# Designing a minibinder against Leptospira cytochrome c oxidase Cbb3

How do you cover a greasy patch of protein when positive charges sit right beside it? That was the problem posed by this site on cytochrome c oxidase Cbb3 from Leptospira, where a helical stretch rich in phenylalanine and methionine adjoins a lysine-rich loop.

The target sequence, possibly one domain of the protein, was: MDSSTLSIDENQANLLWEQKCAVCHGVDGTPKDSILPKPKKLRGFGIKMGFFFGGDKMREGIFKTIRDGKNLTMPSFKNELSEEEIRALVKRIERF

The starting minibinder, 72 residues long, was: SELLKVLESPEELRMFKRLGRRLLEAVARSPDGAARLVQQAKDDDERAFFGSLQSPEALEKVRRMYEAAKRQ

Every structure and outcome here is a computed prediction, and none has been checked at the bench.

In the starting model, the binder's N-terminal loop lay against target Lys48, Met49, Phe52 and Phe53. Binder helix 1 met target Phe45, helix 3 ran from the target's lysine-rich loop toward its Met58, and helix 4 covered target Phe52 and Phe53. In each round, a script chose substitutions and applied them to the best design so far.

## Around the target's phenylalanines

Round 1 made F49Q and L53S, and the modelled complex seemed far more loosely bound. Binder Phe49 had rested against target Phe45 and Met49, and binder Leu53 against target Phe53. The variant could not be placed reliably, so we can only infer that polar side chains made poor partners for this oily surface. The starting design stayed.

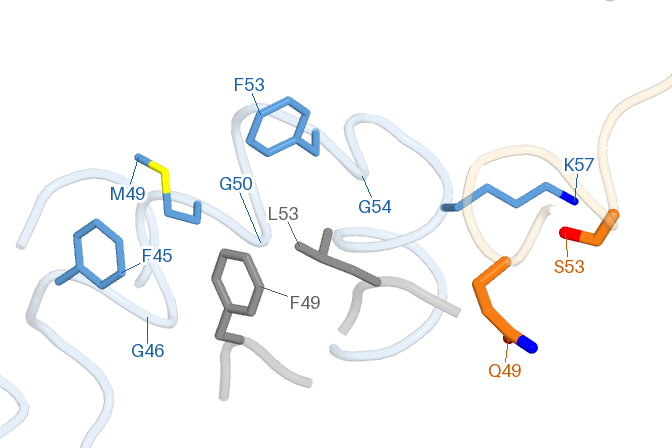
F49Q and L53S, laid onto the earlier pose near target Phe45, Met49 and Phe53, with old side chains gray, new ones orange and target residues blue. Throughout, dashed lines are the polar contacts of just the one model drawn; the description keeps to bonds found in a majority of the models.

In round 2, V6Q and K61W pushed predicted binding downward, and both were dropped. Binder Gln6 kept the backbone hydrogen bond to target Lys48 but lost valine's packing against it. Binder Trp61 still touched target Phe53, but gave up lysine's packing and hydrogen bond with target Phe52. Either substitution could have been responsible.

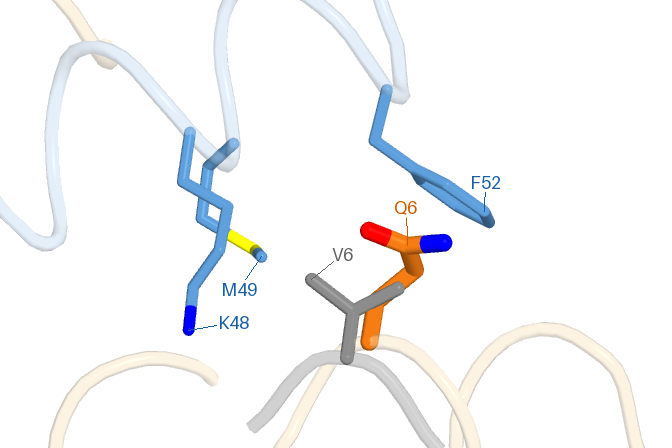
V6Q beside target Lys48, Met49 and Phe52.

## The binder's helices and N-terminal loop

With K5R, E12D and A48F in round 3, the predicted association with the target improved. Binder Ala48 had touched only target Gly46, whereas the new phenylalanine also reached target Leu42, Ile47 and Met58. Glycine has no side chain, so it can leave room for a partner's ring to settle among neighboring hydrophobic groups. That seemed the likeliest explanation, since binder Asp12 kept glutamate's packing on target Phe45 and salt bridge to target Lys48, and position 5 made no lasting contact. No substitution was tested alone, however, and all three were carried forward.

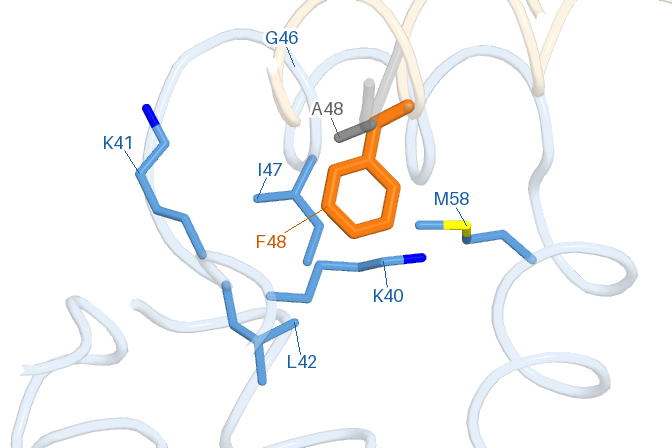
A48F among target Leu42, Gly46, Ile47 and Met58.

Round 4 brought R36A and A58S, which in terms of predicted binding were neither a gain nor a loss. Binder position 36 stayed clear of the target, and position 58 only grazed target Phe53, before and after. The salt bridge from binder Glu8 to target Lys48 disappeared at no evident cost. Neither substitution was kept.

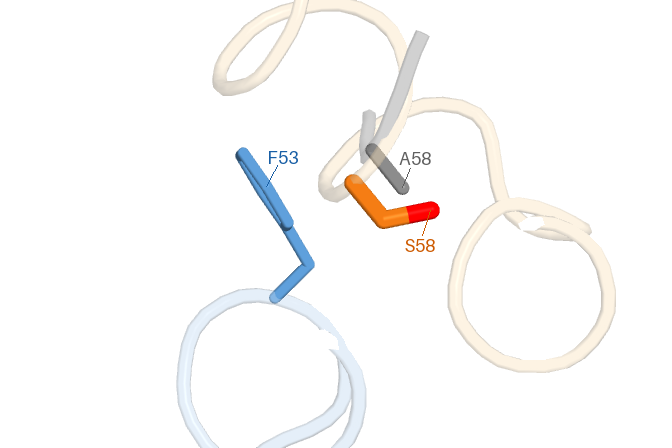
A58S near target Phe53.

When round 5 put D12L and F48K into the binder, predicted affinity fell sharply. No trustworthy pose emerged, but consider what was removed: the acid paired with target Lys48, and the ring lying against target Leu42, Ile47 and Met58. A lysine there would probably have brought positive charge to a nonpolar surface already bordered by lysines. The pair was discarded.

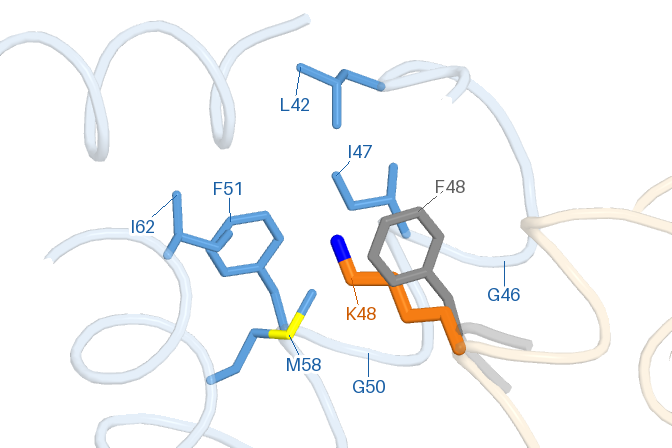
F48K, laid onto the earlier pose near target Leu42, Gly46, Ile47 and Met58.

With E8S, A58G and K61M in round 6, the modelled complex seemed about as tightly bound as before. Binder Ser8 lost the salt bridge to target Lys48, and binder Gly58 no longer brushed target Phe53. Binder Met61 stayed against that ring but let go of target Phe52, hydrogen bond included. These contacts therefore looked dispensable, at least in this combination. The round 3 design remained in place.

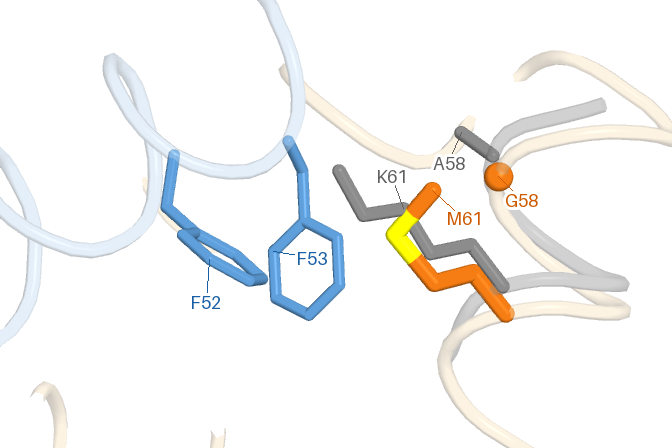
K61M and A58G beside target Phe52 and Phe53.

In round 7, L3Y and A28E pushed predicted binding upward, and both were adopted. Binder Tyr3 leaned on target Phe52 just as leucine had, position 28 made no persistent contact, and binder Val6 regained packing against target Lys48 that it had lost in round 3. These contacts explained little. Ring-to-ring packing may have helped, or perhaps extra negative charge suited a positive site from a distance.

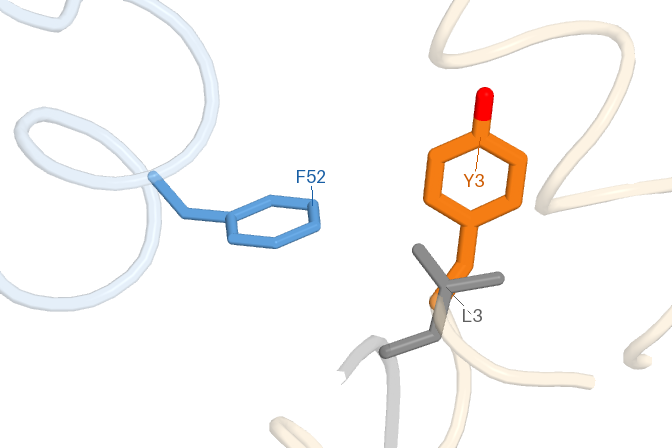
L3Y next to target Phe52.

## The lysine rim

Round 8 tried Y3M, D12N and D44M, and in predicted binding this was a large step backward from the best design so far. Binder Met3 spread over target Met49, Phe52 and Phe53, but binder Asn12 could not form the salt bridge to target Lys48. Binder Met44 lost aspartate's packing and backbone hydrogen bond with target Lys41, and binder Asp45 lost its salt bridge to the same lysine. Added hydrophobic contact apparently could not pay for removing two acids, and the variant was set aside.

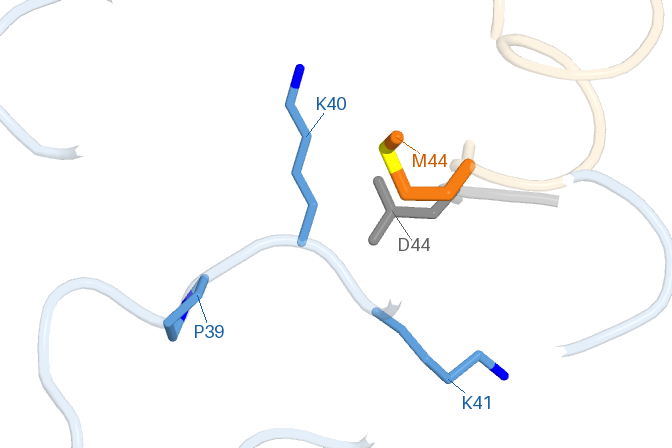
D44M beside target Pro39, Lys40 and Lys41.

When L7H and D44N went into the binder in round 9, computed affinity dropped steeply. Binder His7 lost leucine's hold on target Met49, and neighboring Val6 came away from target Lys48 and Phe52. Binder Asn44 preserved the hydrogen bond to the backbone of target Lys41, yet the salt bridge from binder Asp45 vanished again. The loosened loop, the missing charge or both may have mattered, and neither substitution was retained.

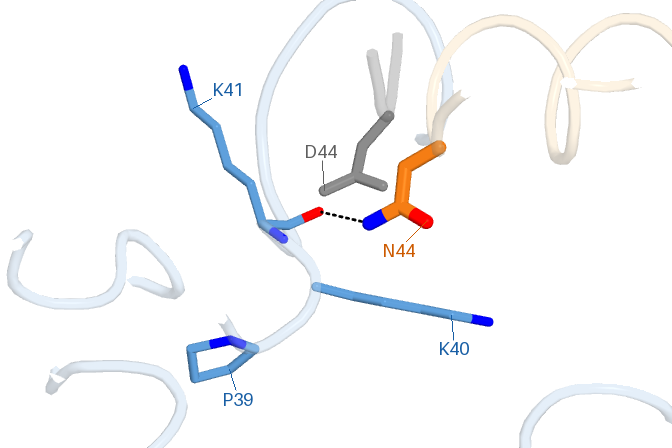
D44N beside target Pro39, Lys40 and Lys41.

With D12N, K61R and M65F in round 10, the predicted complex seemed much more loosely bound. Binder Phe65 covered target Phe52 and Phe53 as methionine had, while binder Arg61 touched only the latter. Binder Asn12 stayed on target Phe45 without bridging to target Lys48, and binder Asp45 lost its bridge to target Lys41. Since round 6 had tolerated a similar loss at position 61, the salt bridges were the stronger suspects. Nothing was carried forward.

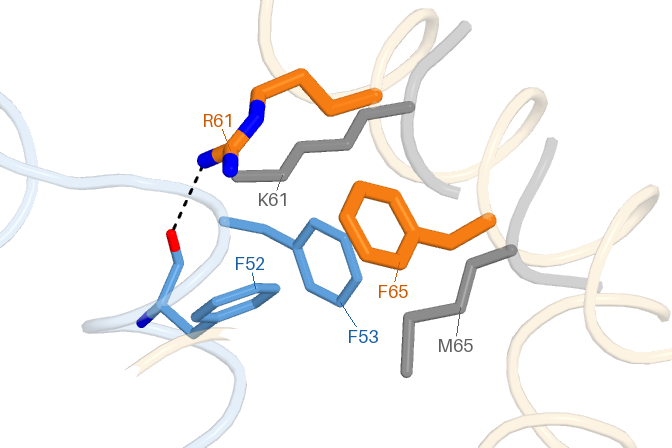
K61R and M65F against target Phe52 and Phe53.

In round 11, Y3V and D12M drove computed binding down and were rejected. Binder Val3 no longer reached target Phe52. Binder Met12 lay against both target Phe45 and Lys48, but a neutral side chain can touch a lysine without balancing its charge. This fitted a preference for an acid at position 12, although the lost tyrosine could also have contributed.

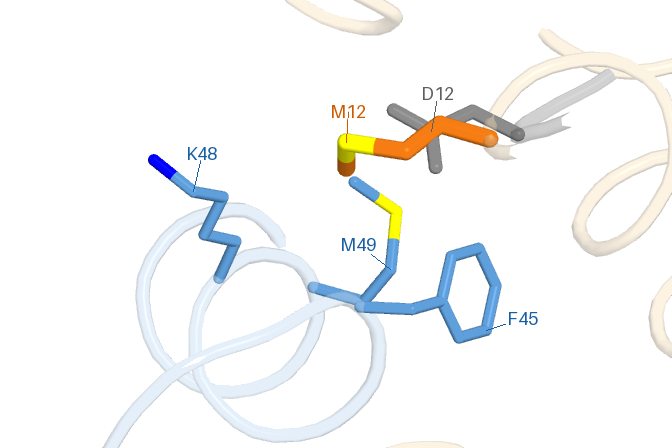
D12M near target Phe45, Lys48 and Met49.

## The surroundings of target Phe45

With M15I and L19I in round 12, the modelled association deteriorated. Binder position 15 still rested on target Phe45 and position 19 still skimmed it, so the contacts offered no explanation. Isoleucine branches close to the backbone and may have suited helix 1 less well. The methionine and leucine stayed.

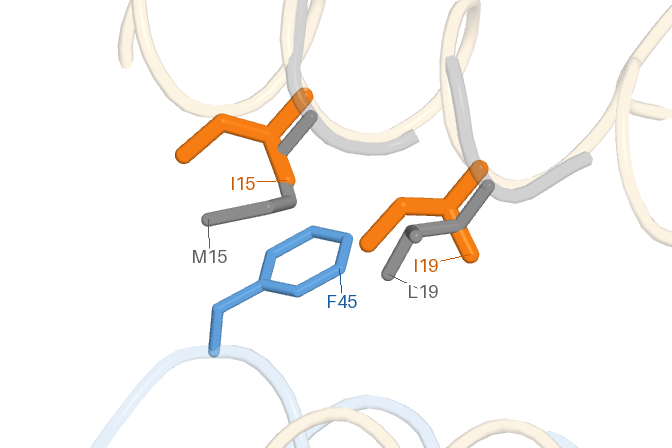
M15I and L19I around target Phe45.

Round 13 introduced D45L and F49R, a major step backward in predicted binding. Binder Asp45 had formed a salt bridge with target Lys41 and a hydrogen bond to the backbone of target Gly46, while binder Phe49 had covered target Phe45 and Met49. The variant found no convincing placement and was dropped. Presumably the chemistry was mismatched, with leucine facing polar partners and arginine facing oily ones.

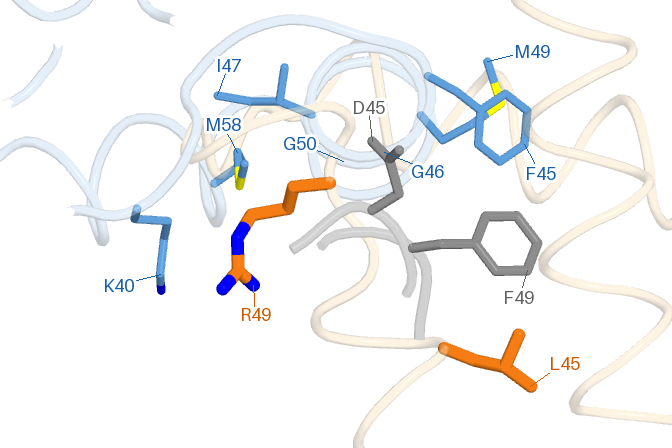
D45L and F49R, laid onto the earlier pose near target Phe45, Gly46 and Met49.

When round 14 put in V6I, L19V and D44Y, expected affinity fell a long way. Binder Ile6 added a backbone hydrogen bond to target Lys48, and binder Val19 settled against target Phe45. But binder Tyr44 lost hold of target Lys41, binder Phe48 left target Leu42, and binder Phe49 traded target Phe45 for Phe53. Replacing the small acid with a bulky ring may have disturbed helix 3. The round 7 design remained the best design so far.

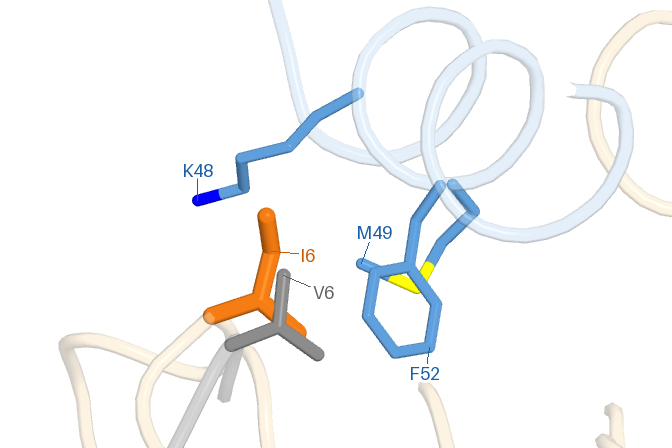
V6I beside target Lys48, Met49 and Phe52.

## Along the target helix

With V6P, M15R and K61R in round 15, the computed complex seemed about as tightly bound. Binder Pro6 kept valine's partners, target Lys48, Met49 and Phe52, although binder Tyr3 slipped off the last. Binder Arg15 still lay on target Phe45, plausibly through its hydrocarbon stem, and binder Arg61 hydrogen-bonded to the backbone of target Phe53 instead of Phe52. These looked like roughly even exchanges, and none was adopted.

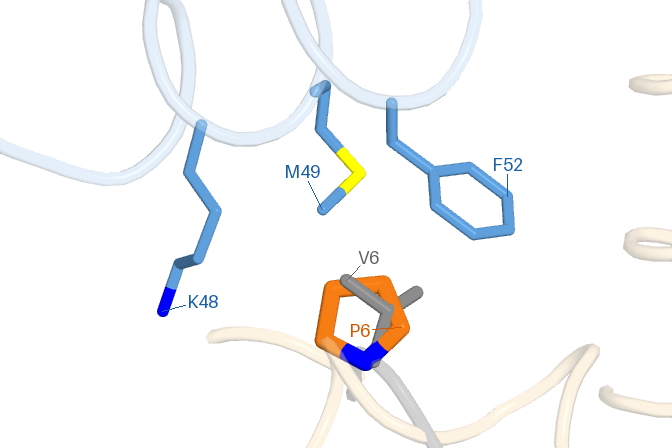
V6P beside target Lys48, Met49 and Phe52.

In round 16, F16A and F48K pushed predicted binding far downward. Binder Phe16 had spanned target Phe45 and Phe53, and binder Phe48 had nestled among target Lys40, Leu42, Gly46, Ile47 and Met58. There was no dependable pose to inspect, but removing both rings probably stripped away much of the hydrophobic contact. Both phenylalanines stayed.

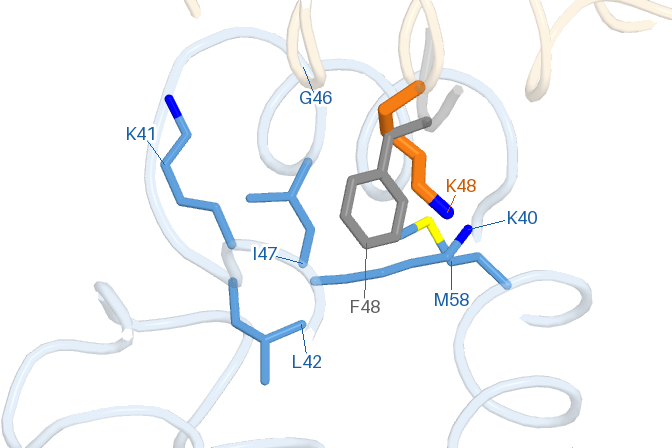
F48K near target Lys40, Leu42, Gly46, Ile47 and Met58.

With V6P and V62F in round 17, the predicted association improved, and both were carried forward. Binder Pro6 touched target Met49 and Phe52 but no longer Lys48, and binder Tyr3 again left target Phe52. Binder Phe62 met target Phe53, as valine had, but with a broader, aromatic surface to offer. Proline had appeared in round 15 without a net gain, which pointed toward V62F, though the accompanying substitutions prevented a clean comparison.

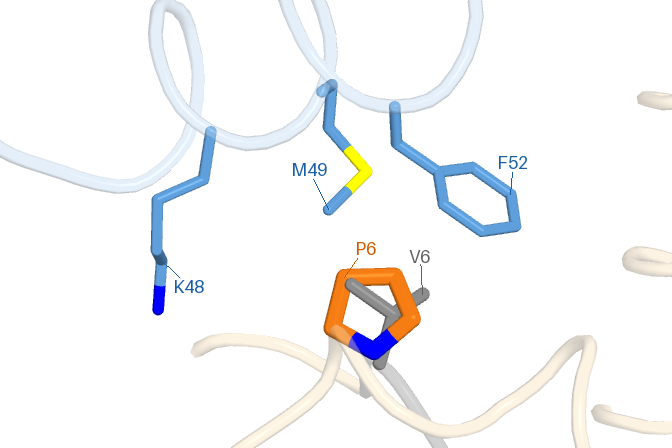
V6P with target Lys48, Met49 and Phe52.

Round 18 combined A26V, F48N and R71D, in predicted binding a step backward from the best design so far. Binder positions 26 and 71 had no stable target contact before or after. Binder Asn48 hydrogen-bonded to target Lys40 and still touched target Gly46 and Ile47, but no longer reached Leu42 or Met58. The new bond apparently did not replace the ring's packing, and the substitutions were dropped.

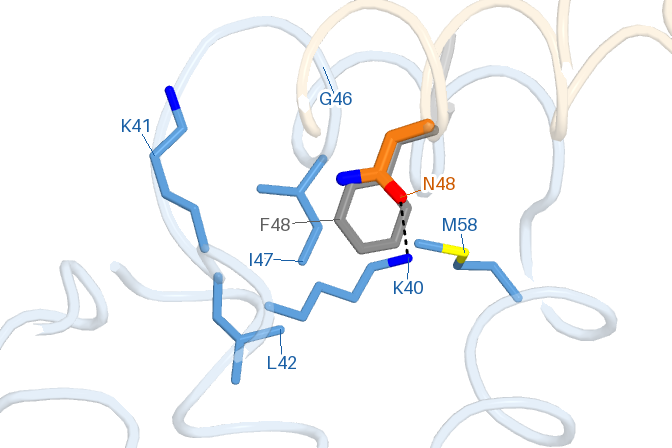
F48N among target Lys40, Leu42, Gly46, Ile47 and Met58.

## The whole interface

The best design overall came from round 17. It carried L3Y, K5R, V6P, E12D, A28E, A48F and V62F, had a confidently modelled interface, and was predicted to bind far better than the start.

Its sequence was: SEYLRPLESPEDLRMFKRLGRRLLEAVERSPDGAARLVQQAKDDDERFFFGSLQSPEALEKFRRMYEAAKRQ

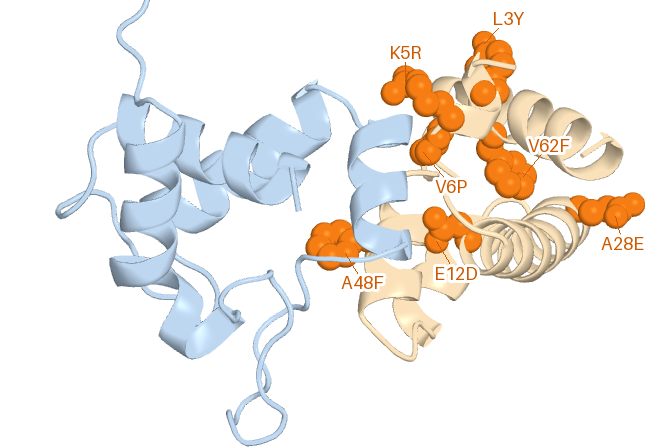
The final complex, with the target pale blue, the binder pale orange and side chains that differ from the start as orange spheres.

So what did this target want? Because substitutions always came in groups, each preference is an inference. The predictions favored a broad hydrophobic face, with binder Phe48 lying over target Gly46 and reaching Leu42, Ile47 and Met58. They favored binder Phe16 and Phe49 around target Phe45, binder Leu7 on target Met49, and binder Leu53 and Phe62 against target Phe53.

Beside that face, the predictions favored acids: binder Asp12 for target Lys48, and binder Asp44 and Asp45 for the target loop around Lys41. Binder positions 8, 36, 58 and 61 seemed more forgiving, and position 6 accepted proline.

What they disfavored was replacing the binder's rings at 16, 48 or 49 with small, polar or positively charged side chains, or removing its negative charge at 12, 44 or 45. Every variant that did so was predicted to bind more weakly, even when it gained contacts elsewhere.